# A nanobody interface with a Chloroflexota rubrerythrin-domain protein

The target was a rubrerythrin diiron-binding domain-containing protein from Chloroflexota, possibly a single domain of the full protein. The site was a helical surface on which methionines and other nonpolar residues lay among charged side chains. All structures and binding effects described here were computed rather than measured.

Target sequence: MEPLEMAIRMEMEGKAFYRTASEKSTDELGKALFARLAGEEDFHAAKAREIAEFLARGEKPLAIEESLDNGDHIRAIFAEAQKKARSKRRSGTARELDLIKTALEIEEKSRKFYETHGASARTEFERRFFIALSHEERGHYLSLVDYREYLTDPTGWFTRTERHSLDGG

Starting nanobody (VHH) sequence: QVQLVESGGALVQPGGSLRLSCAASGFTVSIAGNRWYRQAPGKEREWVAGMYSVLGIKSYEDSVKGRFTISRDDARNTVYLQMNSLKPEDTAVYYCNVEGFGQYWGQGTQVTVSS

Predicted starting complex, target first:
Amino acid sequence: MEPLEMAIRMEMEGKAFYRTASEKSTDELGKALFARLAGEEDFHAAKAREIAEFLARGEKPLAIEESLDNGDHIRAIFAEAQKKARSKRRSGTARELDLIKTALEIEEKSRKFYETHGASARTEFERRFFIALSHEERGHYLSLVDYREYLTDPTGWFTRTERHSLDGG
Amino acid sequence: QVQLVESGGALVQPGGSLRLSCAASGFTVSIAGNRWYRQAPGKEREWVAGMYSVLGIKSYEDSVKGRFTISRDDARNTVYLQMNSLKPEDTAVYYCNVEGFGQYWGQGTQVTVSS
Repeated sequence: MEPLEMAIRMEMEGKAFYRTASEKSTDELGKALFARLAGEEDFHAAKAREIAEFLARGEKPLAIEESLDNGDHIRAIFAEAQKKARSKRRSGTARELDLIKTALEIEEKSRKFYETHGASARTEFERRFFIALSHEERGHYLSLVDYREYLTDPTGWFTRTERHSLDGG
Repeated sequence: QVQLVESGGALVQPGGSLRLSCAASGFTVSIAGNRWYRQAPGKEREWVAGMYSVLGIKSYEDSVKGRFTISRDDARNTVYLQMNSLKPEDTAVYYCNVEGFGQYWGQGTQVTVSS
């Protein structure tokens, strides 16, 4: 199976998982994060499909500059959502932590897939595309770790977040 | 035109087993996320199992873990749900769901677990 076809399948599976995780989550922050990640996976699959179609016709894909930010935009949105939801703390987080565990596995496998196929890509365009996607998946991973830390130690999370912001980072 | 047709629903005694099938046409199940949902009378539809083959992940709702297994036969373009150690609370209409660029649902198959 061609790497782009596997990428499309992998991204669609990730979309389906994240849509389900959003439905299952009872925490508003989790619902928002998982829904956003589903949208990001959907976008990646559509882009991979577009590229595969150009290559199948013997055409070189046009480089379309993407607003790929290594997941930084998602982390910013998540941090803002956390501020709005902090007054609605709940006792149960076991379901969210279980969903995050599976999500981290998904993101690690996806990142590794893209790193491997970036390193062995036949064209410079495919290499850059897969590397860019591997960075996106790393951003997803870091966002999930950040959410997990929030759920397990919200006081410590706020302290670290405030110190980071004061450091200009 | 995409169609998903579930089959295999039946009346069984507690402790029994059933295998549900979801035959797809107009769509290749191996290129998408495959999921099973169920809906008991008067309740919301709930997710039961998901299969993410490229990612190498199968995931299950807590109450069915160890009893239910999702699987796929690519040659027959069919998704399965093996249900063992059935309980009365498993009584529901079971729906096959496939998600790729679009999302598709079957019409459901009735599973009844009763003495």

Residues were numbered sequentially along each chain, not by an antibody scheme. In the starting model, the binder's CDR2 lay against target M10, E13, F17 and I106, and its CDR3 reached target I8, M12, R19 and R49. CDR1 met target R9, A16 and T20, and the framework added further contacts. Each variant was built on and compared with the best design so far, termed the reference.

## Binder positions around target E13 and A16

Predicted binding went up with R35Y, in CDR1. The binder's arginine had packed against target A16 and hydrogen-bonded to the A16 backbone and to T20, but it also sat near the like charge of target R19. Tyrosine kept the packing without those hydrogen bonds, and binder F101 lost contact with target A45. Relief of charge repulsion probably outweighed these losses. R35Y was carried forward.

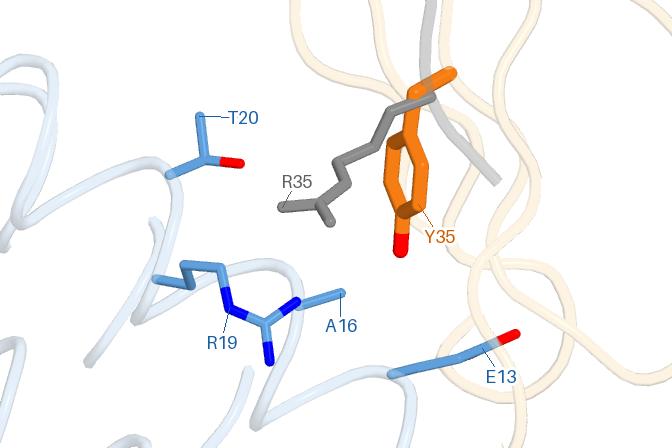
R35Y, with the old side chain in gray, the new one in orange and target E13, A16, R19 and T20 in blue. Only one of the repeated predictions is pictured each time, with dashes for its possible hydrogen bonds; only those that persist from model to model count as bonds in the text.

The computed outcome of Y52H, in CDR2, was a strongly destabilized complex. The binder's tyrosine had rested against target E13, A16 and F17, whereas the histidine variant could not be placed reliably. A smaller, more polar ring may have covered this patch poorly.

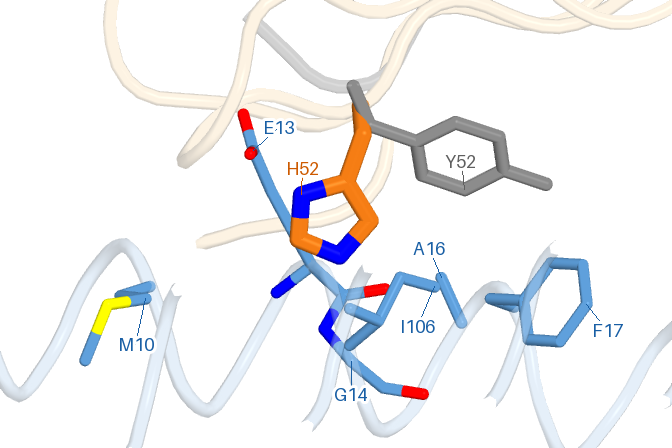
Y52H laid onto the earlier design's pose, with target E13, A16, F17 and neighboring residues.

Once Y52L was made, the binder was expected to grip the target far more loosely than the reference did. Leucine contacted target E13, F17 and I106 but not A16, and binder L55 lost its packing against target E13. Gains elsewhere, including a hydrogen bond from binder Y35 to the target F17 backbone, did not compensate. Together, the two variants suggested that this position needed the broad ring of tyrosine, which was retained.

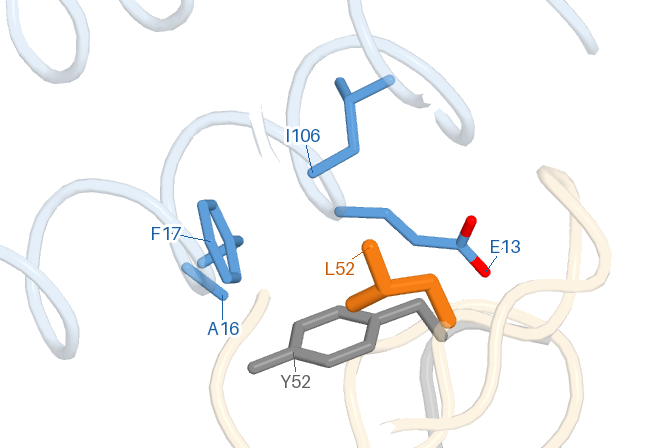
Y52L beside target E13, A16, F17 and I106.

The modeled complex suggested that G33N, in CDR1, greatly loosened binding. The binder's glycine had only grazed target E13, while asparagine packed against it. The added contact did not explain the loss, although a side chain this large may have crowded a glutamate that also hydrogen-bonded to the CDR2 backbone.

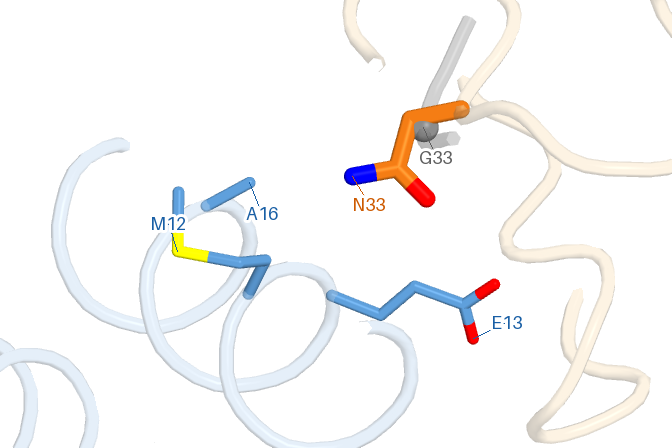
G33N beside target M12, E13 and A16.

## CDR2 against target M10 and I106

With L55N, predicted binding fell sharply. Binder L55 had packed against target M10, E13 and I106 while its backbone hydrogen-bonded to E13 and K109. The variant gave no dependable pose. Because asparagine is close to leucine in size, the likely fault was a polar amide facing nonpolar methionine and isoleucine.

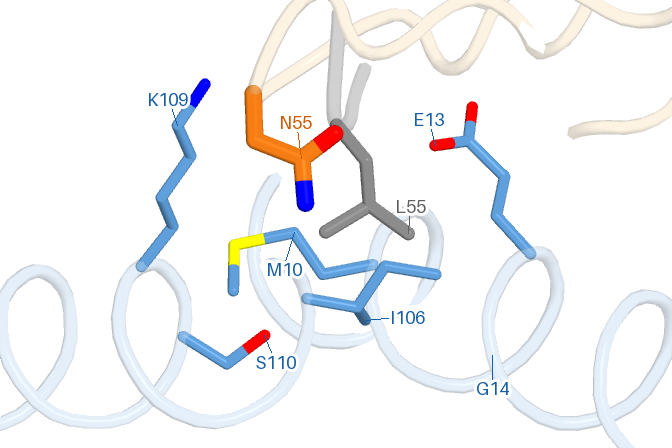
L55N among target residues including M10, E13, I106 and K109.

The outcome of V54G was a large predicted destabilization. The binder's valine had lain against target M10 and E13, with a backbone hydrogen bond to E13, and the variant's position on the target was uncertain. Glycine presumably removed that packing and made the loop more flexible.

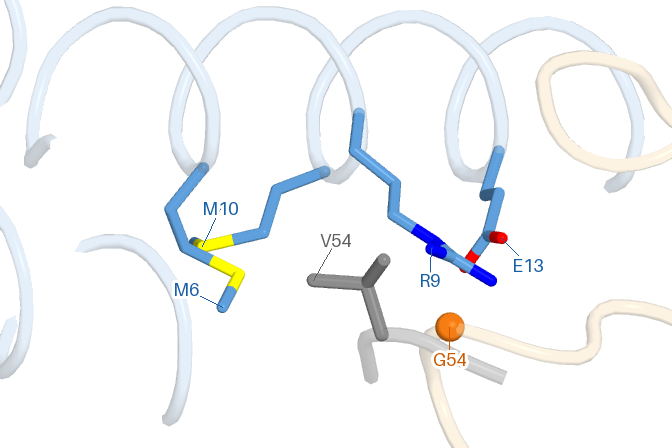
V54G beside target M6, R9, M10 and E13.

With I57K in place, the binder's modeled grip was much weaker than that of the reference. Isoleucine had packed against target E105 and I106, and no reliable arrangement emerged for lysine. Although target E105 offered an opposite charge, lysine gave up a compact nonpolar shape and may have been repelled by target K109.

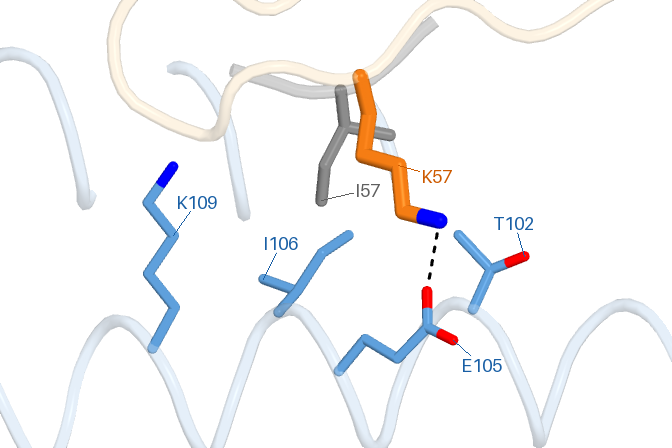
I57K beside target T102, E105, I106 and K109.

Modeling indicated that L55P loosened binding severely, and it yielded no trustworthy pose. Proline lacks leucine's reach toward target M10 and I106, restricts the backbone and has no amide hydrogen to donate. Both the packing and the hydrogen bonding of binder L55 may therefore have suffered. None of these CDR2 changes was kept.

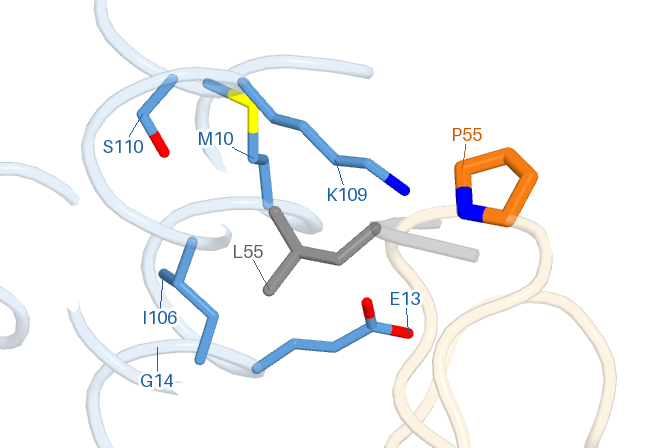
L55P laid onto the earlier design's pose, near target M10, E13, I106 and K109.

## CDR1 and CDR2 beside target E13 and K109

Computed binding dropped steeply with G33H. Where the binder's glycine had lightly touched target E13, the contacts of histidine could not be established with confidence. As with asparagine, lack of room was a plausible cause.

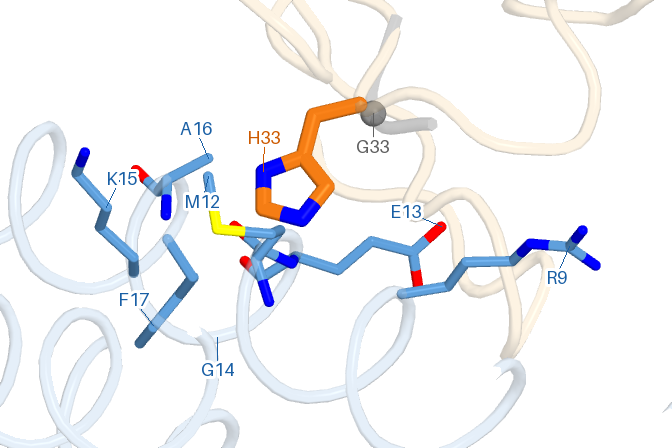
G33H laid onto the earlier design's pose, with target residues including M12, E13, A16 and F17.

G56N, in CDR2, left the predicted stability of the complex about unchanged. The binder's glycine had made only slight contact with target K109, and asparagine formed a backbone hydrogen bond to it. Such a bond needs no particular side chain, which may explain why the amide added little. The reference kept G56.

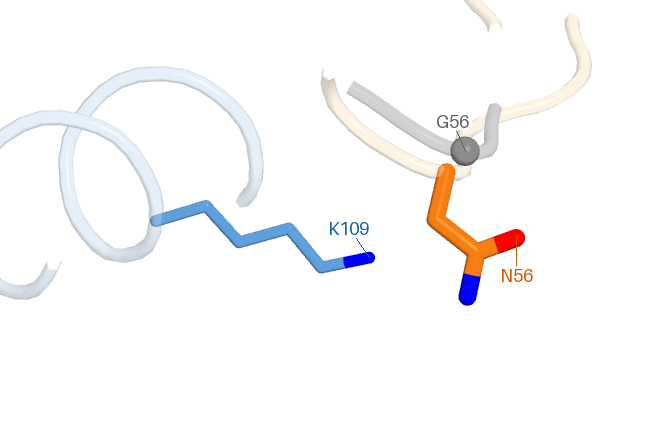
G56N beside target K109.

Once G33D was introduced, the binder was predicted to hold the target far more loosely than the reference did, and no credible pose was found. Aspartate probably shared the crowding problem of asparagine and histidine, while also bringing a negative charge toward target E13.

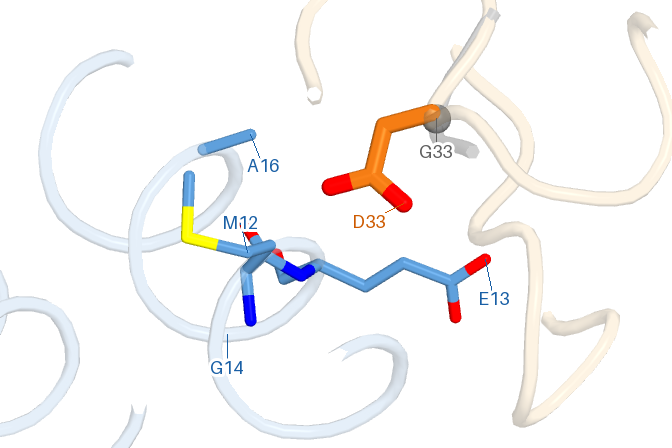
G33D laid onto the earlier design's pose, with target M12, E13, G14 and A16.

The modeled complex suggested that A32G, in CDR1, tightened binding. The binder's alanine had only brushed target E13, and glycine likewise skimmed M12 and E13. The gains lay in neighboring residues: binder S30 formed side-chain and backbone hydrogen bonds to target R9, and binder I31 packed against target M12. Binder W47, however, lost contact with target T20. Glycine may have let the loop settle more favorably against the helix. A32G joined R35Y in the reference.

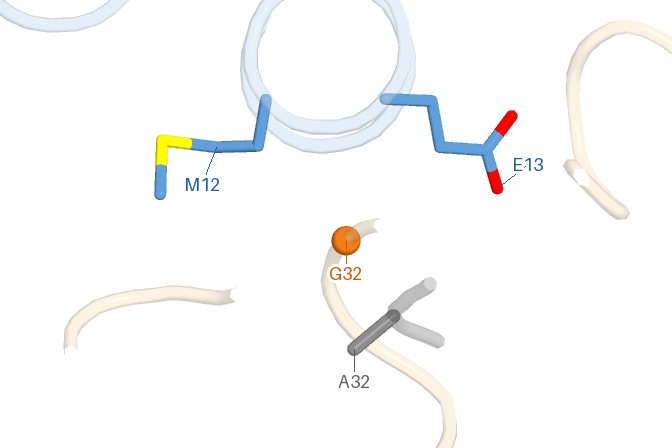
A32G beside target M12 and E13.

Predicted binding went down markedly with I57L. In this reference, binder I57 packed against target E105, I106 and K109, and leucine lost the E105 contact. CDR1 also lost a hydrogen bond from its S30 to target R9, another from its Y35 to the target A16 backbone, and the packing of its I31 against target M12, although binder W47 regained target T20. Taken with I57K, this implied that isoleucine's branching mattered as well as its nonpolar character. I57 was retained.

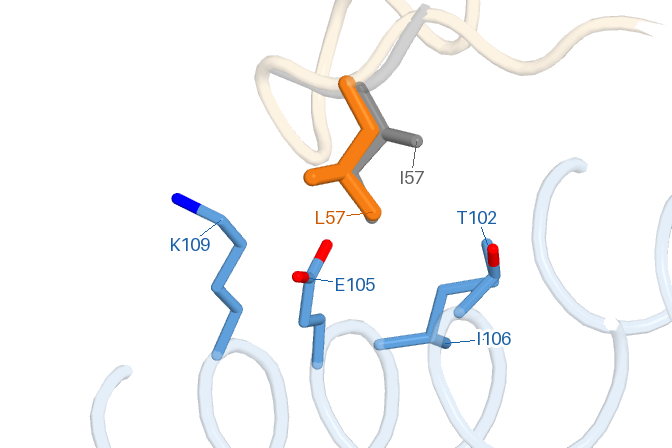
I57L beside target T102, E105, I106 and K109.

The computed outcome of G33A was a more stable complex. The binder's glycine had been in marginal contact with target A16, and alanine lightly touched both E13 and A16. Binder F101 gained packing against target I8, but binder S30 lost its backbone hydrogen bond to target R9, and binder I31 no longer packed against target R9 or M12. These contacts did not clearly explain the gain. A methyl group may have fitted a space too small for asparagine, histidine or aspartate, although those were tested before A32G was present. G33A was carried forward.

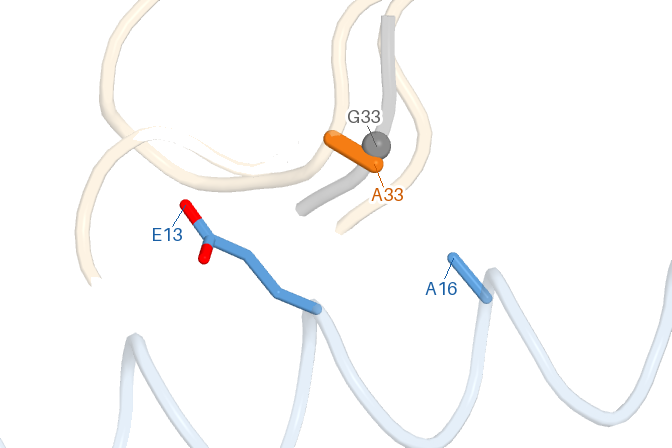
G33A beside target E13 and A16.

## CDR3 against target I8, M12 and R49

With F101E, the binder was expected to grip the target about as tightly as the reference did. Phenylalanine had packed against target I8, M12 and R49, whereas glutamate formed a salt bridge with R49. The charge pair apparently made up for the lost packing without surpassing it, and F101 was kept.

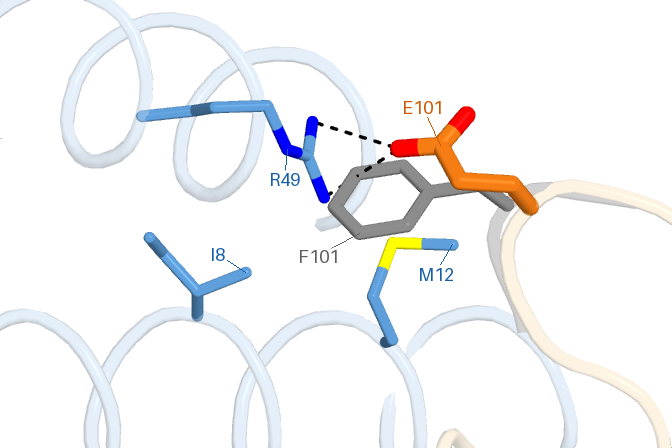
F101E beside target I8, M12 and R49.

## The interface as a whole

The best design carried R35Y/A32G/G33A. It had a confidently modeled interface and was predicted to bind far better than the starting nanobody.

Final sequence: QVQLVESGGALVQPGGSLRLSCAASGFTVSIGANYWYRQAPGKEREWVAGMYSVLGIKSYEDSVKGRFTISRDDARNTVYLQMNSLKPEDTAVYYCNVEGFGQYWGQGTQVTVSS

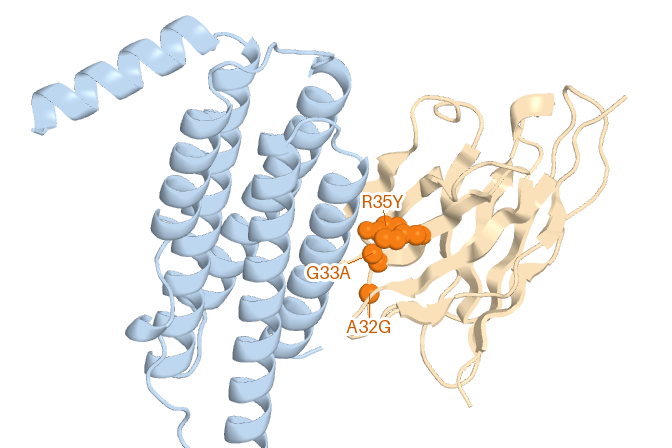
The whole final complex, with the target in pale blue, the binder in pale orange and the side chains that differ from the start as orange spheres.

The predictions favored a binder anchored by CDR2, with its backbone hydrogen-bonded to target E13 and K109. The preferred side chains were tyrosine at binder position 52 against target E13 and F17, valine and leucine at 54 and 55 over target M10, and isoleucine at 57 against target E105 and I106. In CDR1, the models favored glycine at 32, alanine at 33 and an uncharged tyrosine at 35, over target A16. Binder position 56 tolerated asparagine, and position 101 accepted either aromatic packing or a salt bridge to target R49.

The predictions argued against a positive charge at binder position 35, near target R19, and against larger polar or acidic side chains at binder position 33. They also disfavored every replacement tried at binder positions 52, 54, 55 and 57, even one as conservative as leucine for isoleucine.